Client: The target is ribose 5-phosphate isomerase from Clostridium, possibly one domain of it: MFIKNDYEKIIEAICAIKGIREEELVKILEDKNCRYLMFFLMKKYNCLDVNRLNEDFYIKNKRIVTYGIKKAEEKLLINRDFRAMYFKTQKIIEQMK

The starting antibody Fv is: VH: DVQLQESGPSLVKPSQTLSLTCSVTGDSTSSNRRSWIRKFPGNRLEYMGYVGFDGSAYYNPSLKSRISITRDTSKNQYYLDLNSVTTEDTATYYCANFRLSYWGQGTLVTVSA VL: DIVLTQSPATLSVTPGNSVSLSCRASQSVSFILHWYQQKSHESPRLLIKAASDLESGIPSRFSGSGSGTDFTLSINSVETEDFGMYFCQQNFSGPSTFGGGTKLEIK

Predicted starting complex, target first:
């Protein structure tokens, strides 16, 4: 049985929006807003997994994740471009099965 | 916890298809992304590609026309098919997780007439 | 493809001495460079991920440094169990590639 989990859906959606090929997913880290959005969506969809983030993105410091979530929450309130990226990404995630 | 084991023939004739199976046992929090890597005589390693969560695959461009990486989720098995082999495909073949932190034991495949 | 050049090709060392192994990338790979050890008849073993992050279970005498194009694996006070092959690997851009390896052998 093949089931795509929310963790992977979030990564794929961000890659699709930013034109990052899936095999180069580590390039999400090059854009701070993509990184913040990724962490926020993983928290929202209850799939935040620090071990997987270390495996896939080499992130070892949990404070980086916590900081990124806080920055995303702030940007959702005050930054129109960040909100647009969030809603576009969420739409793509919801269309995945 | 997670164990990877390669299996398949150890001898393949030129022009045939090399077919290997990676069997995965144990519980894992990793994604279902599995990689194939080979090591040639002379200690040269080559990343071959991986199969992802939805069954789509990424292939090293050097192998693109000859390689297929697939899976059977009911058996928790991952497969490598390499078409039209030559003696230059003689190598030890490994399966591994996506980040290459867990490797199988490897299986030597010799391509010889 | 990004070419990783490892030097020296062979490094002879007396146990107890310290060594450094070099990996140089043909273009920047940021910090996305990893180090592996492979002993005879064994599978590769991840030592260092992301230039400097020691993998769980790896002795602290191993350390990594560098970023961009120049990377170093250091082994303080080499032990007899450390002899074997060492490879660097990038998965930052293009197909993932490995260096040609450094053989660490007893002097």
């Amino acid at each position: 049985m093949f089931i795509k989990n929310d963790y992977e859906k979030i990564i794929e959606a961000i890659c699709a929006i930013k034109g990052i090929r899936e095999e180069e997913l580590v390039k999400i880290l090059e854009d701070k807003n993509c990184r913040y959005l990724m962490f926020f969506l993983m928290k929202k969809y209850n799939c935040l997994d620090v071990n997987r983030l270390n495996e896939d993105f080499y992130i070892k410091n949990k404070r980086i994740v916590t900081y990124g979530i806080k920055k995303a929450e702030e940007k959702l309130l005050i930054n129109r471009d960040f909100r647009a990226m969030y809603f576009k990404t969420q739409k793509i995630i919801e269309q995945m099965k | 916890d997670v164990q990877l084991q390669e299996s398949g023939p150890s001898l393949v004739k030129p022009s045939q298809t090399l077919s290997l199976t990676c069997s995965v046992t144990g519980d894992s929090t990793s994604s279902n992304r599995r990689s194939w890597i080979r090591k040639f005589p002379g200690n040269r390693l080559e990343y071959m590609g991986y199969v992802g969560f939805d069954g789509s695959a990424y292939y090293n461009p050097s192998l693109k026309s000859r390689i297929s990486i697939t899976r059977d989720t009911s058996k928790n098995q991952y497969y490598l098919d390499l078409n039209s082999v030559t003696t230059e495909d003689t190598a030890t073949y490994y399966c591994a997780n996506f980040r290459l932190s867990y490797w199988g034991q490897g299986t030597l495949v010799t391509v010889s007439a | 493809d990004i070419v990783l050049t490892q030097s020296p090709a062979t490094l002879s060392v007396t146990p107890g001495n310290s060594v450094s192994l070099s990996c140089r990338a043909s273009q920047s790979v940021s910090f996305i460079l990893h180090w592996y050890q492979q002993k005879s008849h064994e599978s590769p073993r991840l030592l260092i991920k992301a230039a400097s992050d020691l993998e769980s279970g790896i002795p602290s005498r191993f350390s990594g440094s560098g970023s961009g194009t120049d990377f170093t694996l250091s082994i303080n006070s080499v032990e007899t169990e450390d002899f074997g092959m060492y490879f660097c690997q990038q998965n930052f851009s293009g197909p993932s590639t490995f260096g040609g390896g450094t053989k660490l052998e007893i002097k």

Where does it sit?

Consultant: Against helical stretches around L25 to E30 and R52 to F57, and loops carrying F2, K4, R21 to E24, Y58 and K60. Unprefixed residues are the target's; H: and L: mark the heavy and light chains, each numbered sequentially. All structures and outcomes here are computed, with no experiment behind them.

Client: H:S31 in CDR-H1 only grazes E8 and R52. What does H:S31K do?

Consultant: Predicted binding is essentially unchanged. The lysine finds no steady partner, so its charge probably goes unused. The starting design remains the current lead.

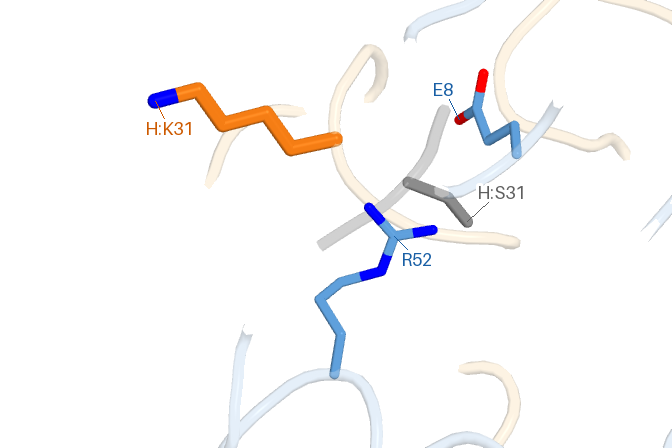
H:S31K near E8 and R52, with the old side chain gray, the new one orange and target residues blue. Throughout, dashed lines are the polar contacts of just the one model drawn; the discussion ignores those that don't recur across predictions.

Client: L:D53 forms a salt bridge with K60, and L:N91 hydrogen-bonds to Y58. What about L:D53G/L:N91G?

Consultant: Predicted affinity is lower, and the variant cannot be placed reliably. Glycine removes both polar side chains and may loosen the loops, but the two swaps cannot be judged separately.

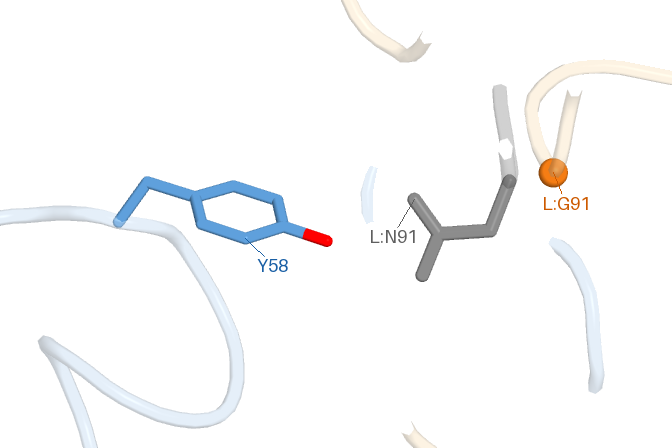
L:N91G beside Y58.

Client: L:G94 in CDR-L3 makes a backbone hydrogen bond to E24. And L:G94A?

Consultant: The modelled interface improves greatly, making this the current lead. Alanine keeps that bond and packs against E23 and E24. The pose shifts, bringing L:F31 onto L29 and taking L:K49 off Y58. The added methyl probably fills a gap and steadies the loop.

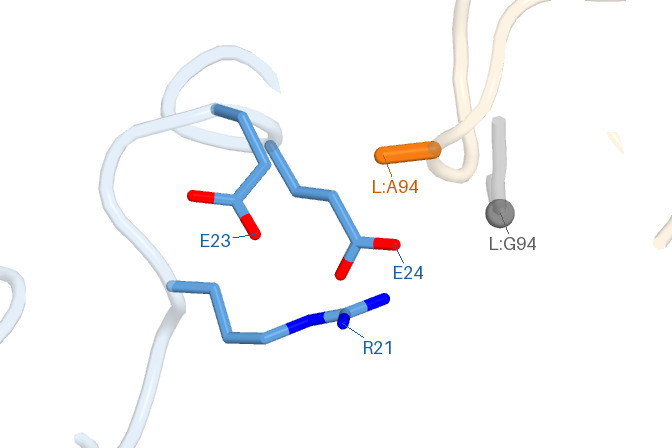
L:G94A with R21, E23 and E24.

Client: L:F92 rests against K27 and E30. How does L:F92Y fare?

Consultant: It is predicted to be harmless, but is not kept. Tyrosine preserves the packing and hydrogen-bonds to E30, while the L:S93 bond to K27 and the L:F31 contact with L29 disappear. Gains and losses may cancel.

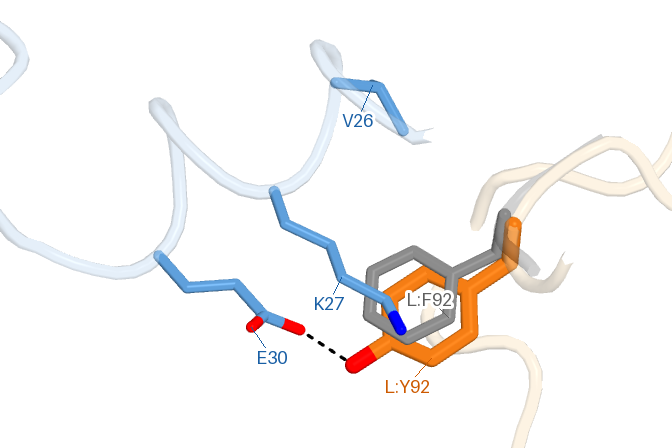
L:F92Y with V26, K27 and E30.

Client: H:N32 brushes E55. H:D54 packs on F2 and K4 and salt-bridges K4, though it lies near the like-charged E8. What comes of H:N32H/H:D54L?

Consultant: This is a far poorer predicted binder. Histidine makes no steady contact, and leucine retains only the packing on K4. Losing the salt bridge plausibly outweighs any relief from repulsion, although the histidine could contribute too.

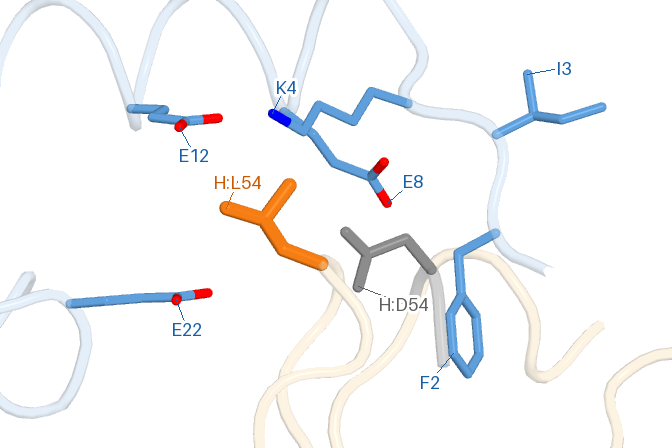
H:D54L with target residues including F2, K4 and E8.

Client: In the current lead, L:D53 pairs with K60 and L:S93 hydrogen-bonds to K27. What happens with L:D53E/L:S93R?

Consultant: Predicted binding is sharply reduced, and no dependable pose emerges. Arginine would put bulk and positive charge beside K27, and glutamate might overreach K60. Either could be responsible.

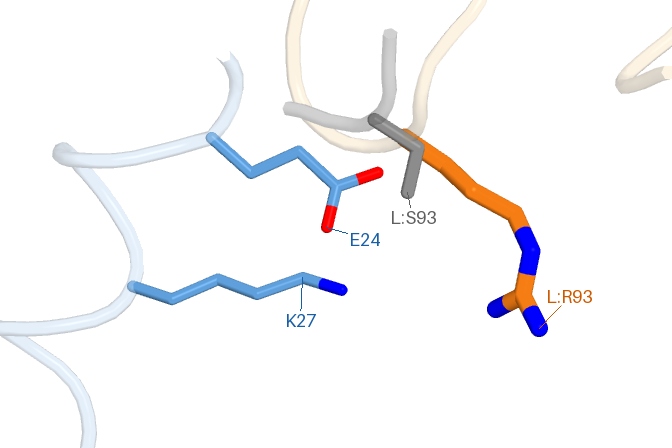
L:S93R beside E24 and K27.

Client: H:F53 in CDR-H2 lies against E8, R52 and D56. What about H:F53I?

Consultant: Predicted affinity stays about level, so the current lead stands. Isoleucine only skims E8, which suggests the ring's packing is dispensable, or is offset by small gains such as a backbone hydrogen bond between H:S31 and E55.

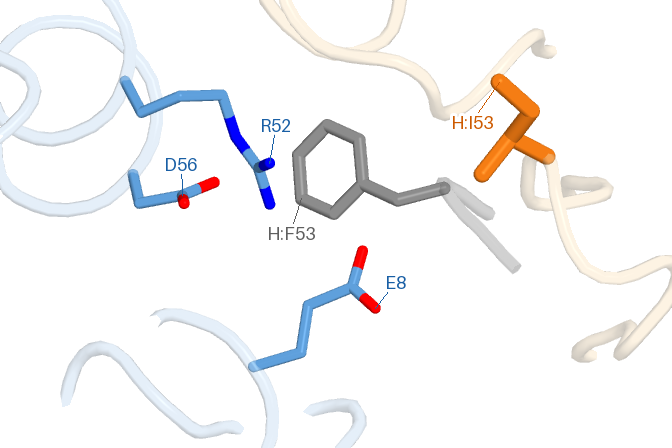
H:F53I with E8, R52 and D56.

Client: H:F98 in CDR-H3 has just a glancing contact with E55. And H:F98M?

Consultant: The swap is predicted to be harmful. Methionine touches E55 just as lightly, and L:F31 leaves L29. The local contacts do not explain the drop; perhaps an aromatic ring supports the loop's shape.

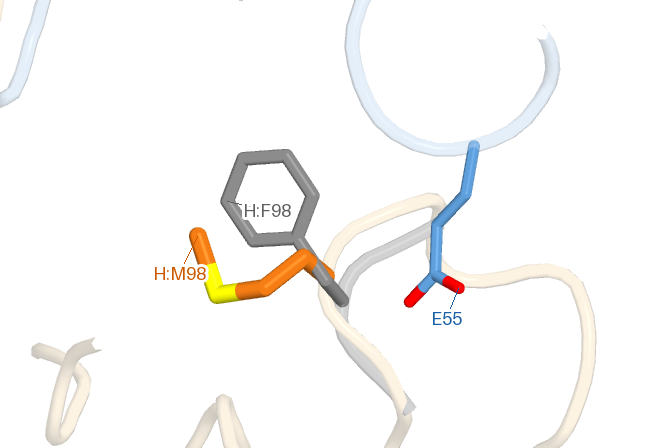
H:F98M beside E55.

Client: H:R33 salt-bridges D56, while H:R99 hydrogen-bonds to N54 and packs on E55. What does H:R33Y/H:R99Y do?

Consultant: The modelled interface deteriorates severely, leaving the pose uncertain. Both positive charges facing the acidic E55 and D56 are gone, a likely cause, though neither arginine's share is isolated.

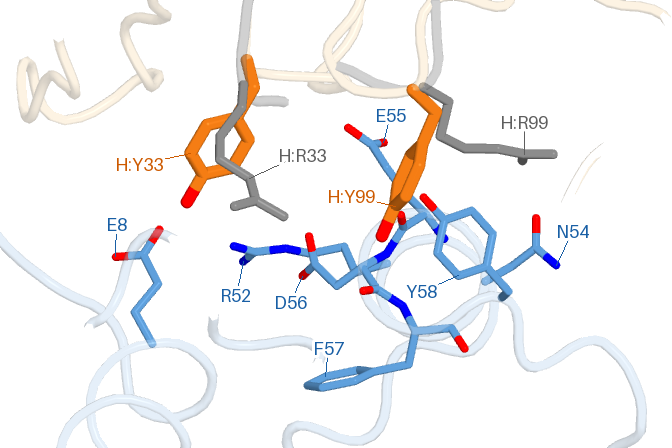
H:R33Y/H:R99Y laid onto the earlier design's pose, with target residues including N54, E55 and D56.

Client: Back at H:F53, with its contacts to E8, R52 and D56, what about H:F53W?

Consultant: Predicted binding hardly moves, and the swap is not carried forward. Tryptophan keeps E8 but trades the other two for I11 and L25. This position seems to accommodate quite different sizes.

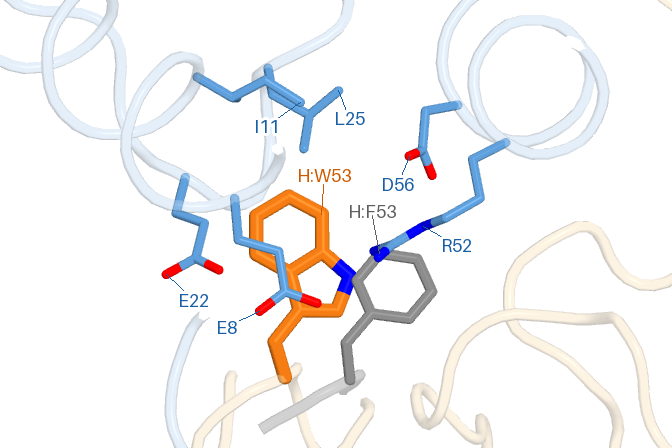
H:F53W with target residues including E8, I11 and L25.

Client: L:S93 supplies that hydrogen bond to K27. How does L:S93I fare alone?

Consultant: Predicted affinity is much lower. Isoleucine cannot make the bond and scarcely reaches E24 or K27, while L:A94 loses E23 and L:F31 loses L29. Since the bond also vanishes with L:F92Y at no net cost, branched bulk disturbing the loop may matter as much. A need for a small residue would fit the arginine trial too.

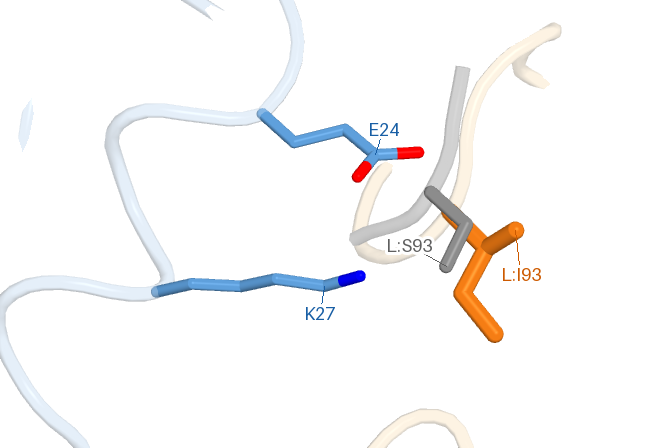
L:S93I beside E24 and K27.

Client: H:G55 is only just within reach of F2. What comes of H:G55F?

Consultant: It is a neutral swap for predicted binding, and is left out. The new ring does pack on F2, but that residue sits at the target's possibly mobile N-terminus, where contact may be worth little.

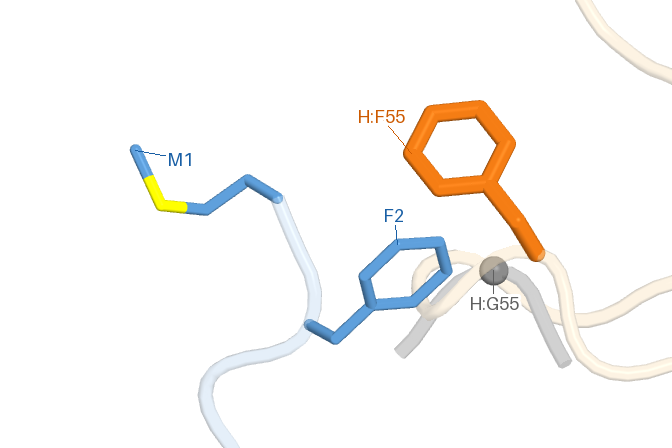
H:G55F beside M1 and F2.

Client: H:F53 covers E8, R52 and D56, and H:Y58 packs on E23. What about H:F53P/H:Y58F?

Consultant: The pair is predicted to be harmless, and the current lead stays. Proline merely brushes F2 and E8, while phenylalanine still packs on E23. The tyrosine hydroxyl appears unnecessary.

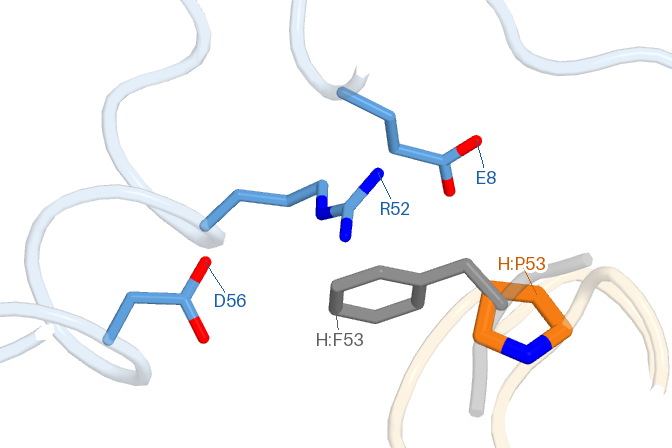
H:F53P with E8, R52 and D56.

Client: H:F98 grazes E55, and L:N91 now only lightly touches V26 and Y58. What does H:F98W/L:N91F do?

Consultant: Predicted binding is improved, and both swaps join the current lead. Tryptophan packs on L25, while phenylalanine remains in light contact with V26 and Y58. H:R99 exchanges its bond to N54 for bonds to the backbone of E55 and D56, H:F53 moves from E8 to F2, and H:R33 loses its salt bridge. Covering the hydrophobic L25 is a plausible benefit, but neither swap can take sole credit.

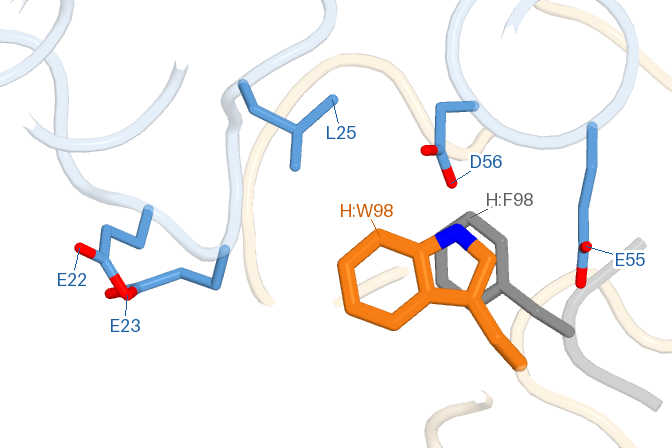
H:F98W with target residues including L25, E55 and D56.

Client: H:Y58 lies on E23, and L:I32 in CDR-L1 packs on V26 and Y58. And H:Y58T/L:I32M?

Consultant: The result is a much poorer predicted binder. Both new residues keep those partners and the H:R33 salt bridge returns, though L:F31 slips off L29. The contacts hardly explain so large a drop. A smaller surface against E23 or a more flexible chain against V26 could be involved.

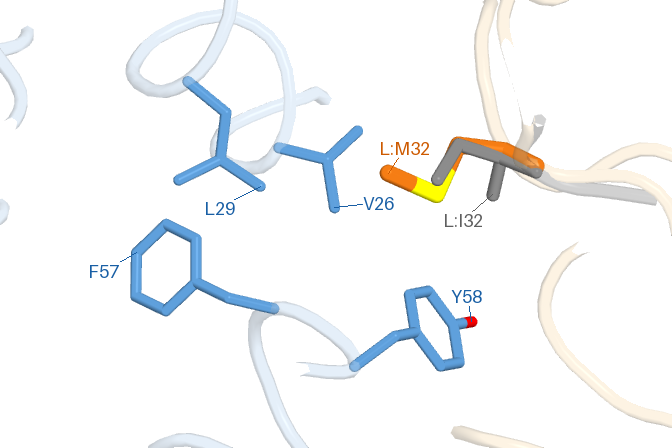
L:I32M with V26, L29, F57 and Y58.

Client: Which design comes out best overall?

Consultant: The one carrying H:F98W/L:N91F/L:G94A, a far better predicted binder than the start, with a confidently modelled interface: VH: DVQLQESGPSLVKPSQTLSLTCSVTGDSTSSNRRSWIRKFPGNRLEYMGYVGFDGSAYYNPSLKSRISITRDTSKNQYYLDLNSVTTEDTATYYCANWRLSYWGQGTLVTVSA VL: DIVLTQSPATLSVTPGNSVSLSCRASQSVSFILHWYQQKSHESPRLLIKAASDLESGIPSRFSGSGSGTDFTLSINSVETEDFGMYFCQQFFSAPSTFGGGTKLEIK

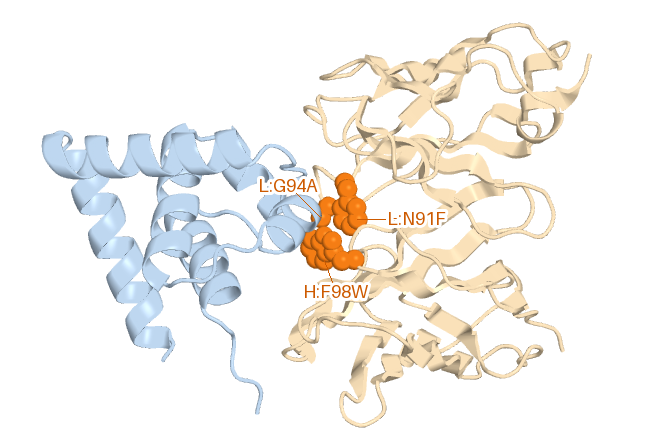
The final complex, with the target pale blue, the binder pale orange and side chains that differ from the start as orange spheres.

Client: So what does this target want from a binder?

Consultant: The predictions favor a close fit along E23 to E30: alanine at L:94, a small polar serine at L:93, and aromatic rings at L:31, L:92 and H:58. They also favor tryptophan at H:98 over L25, together with phenylalanine at L:91. The target's Y58 is enclosed by L:I32, L:H34, L:A50 and H:R99.

Around that core, they favor keeping aspartates at H:54 and L:53 for K4 and K60, and arginine at H:99 beside E55 and D56, though these were changed only in paired swaps. H:31, H:53 and H:55 tolerate the changes tried without gaining from them. Avoid bulk at L:93, methionine at H:98, stripping the charged partners, and shrinking H:58 while replacing L:I32.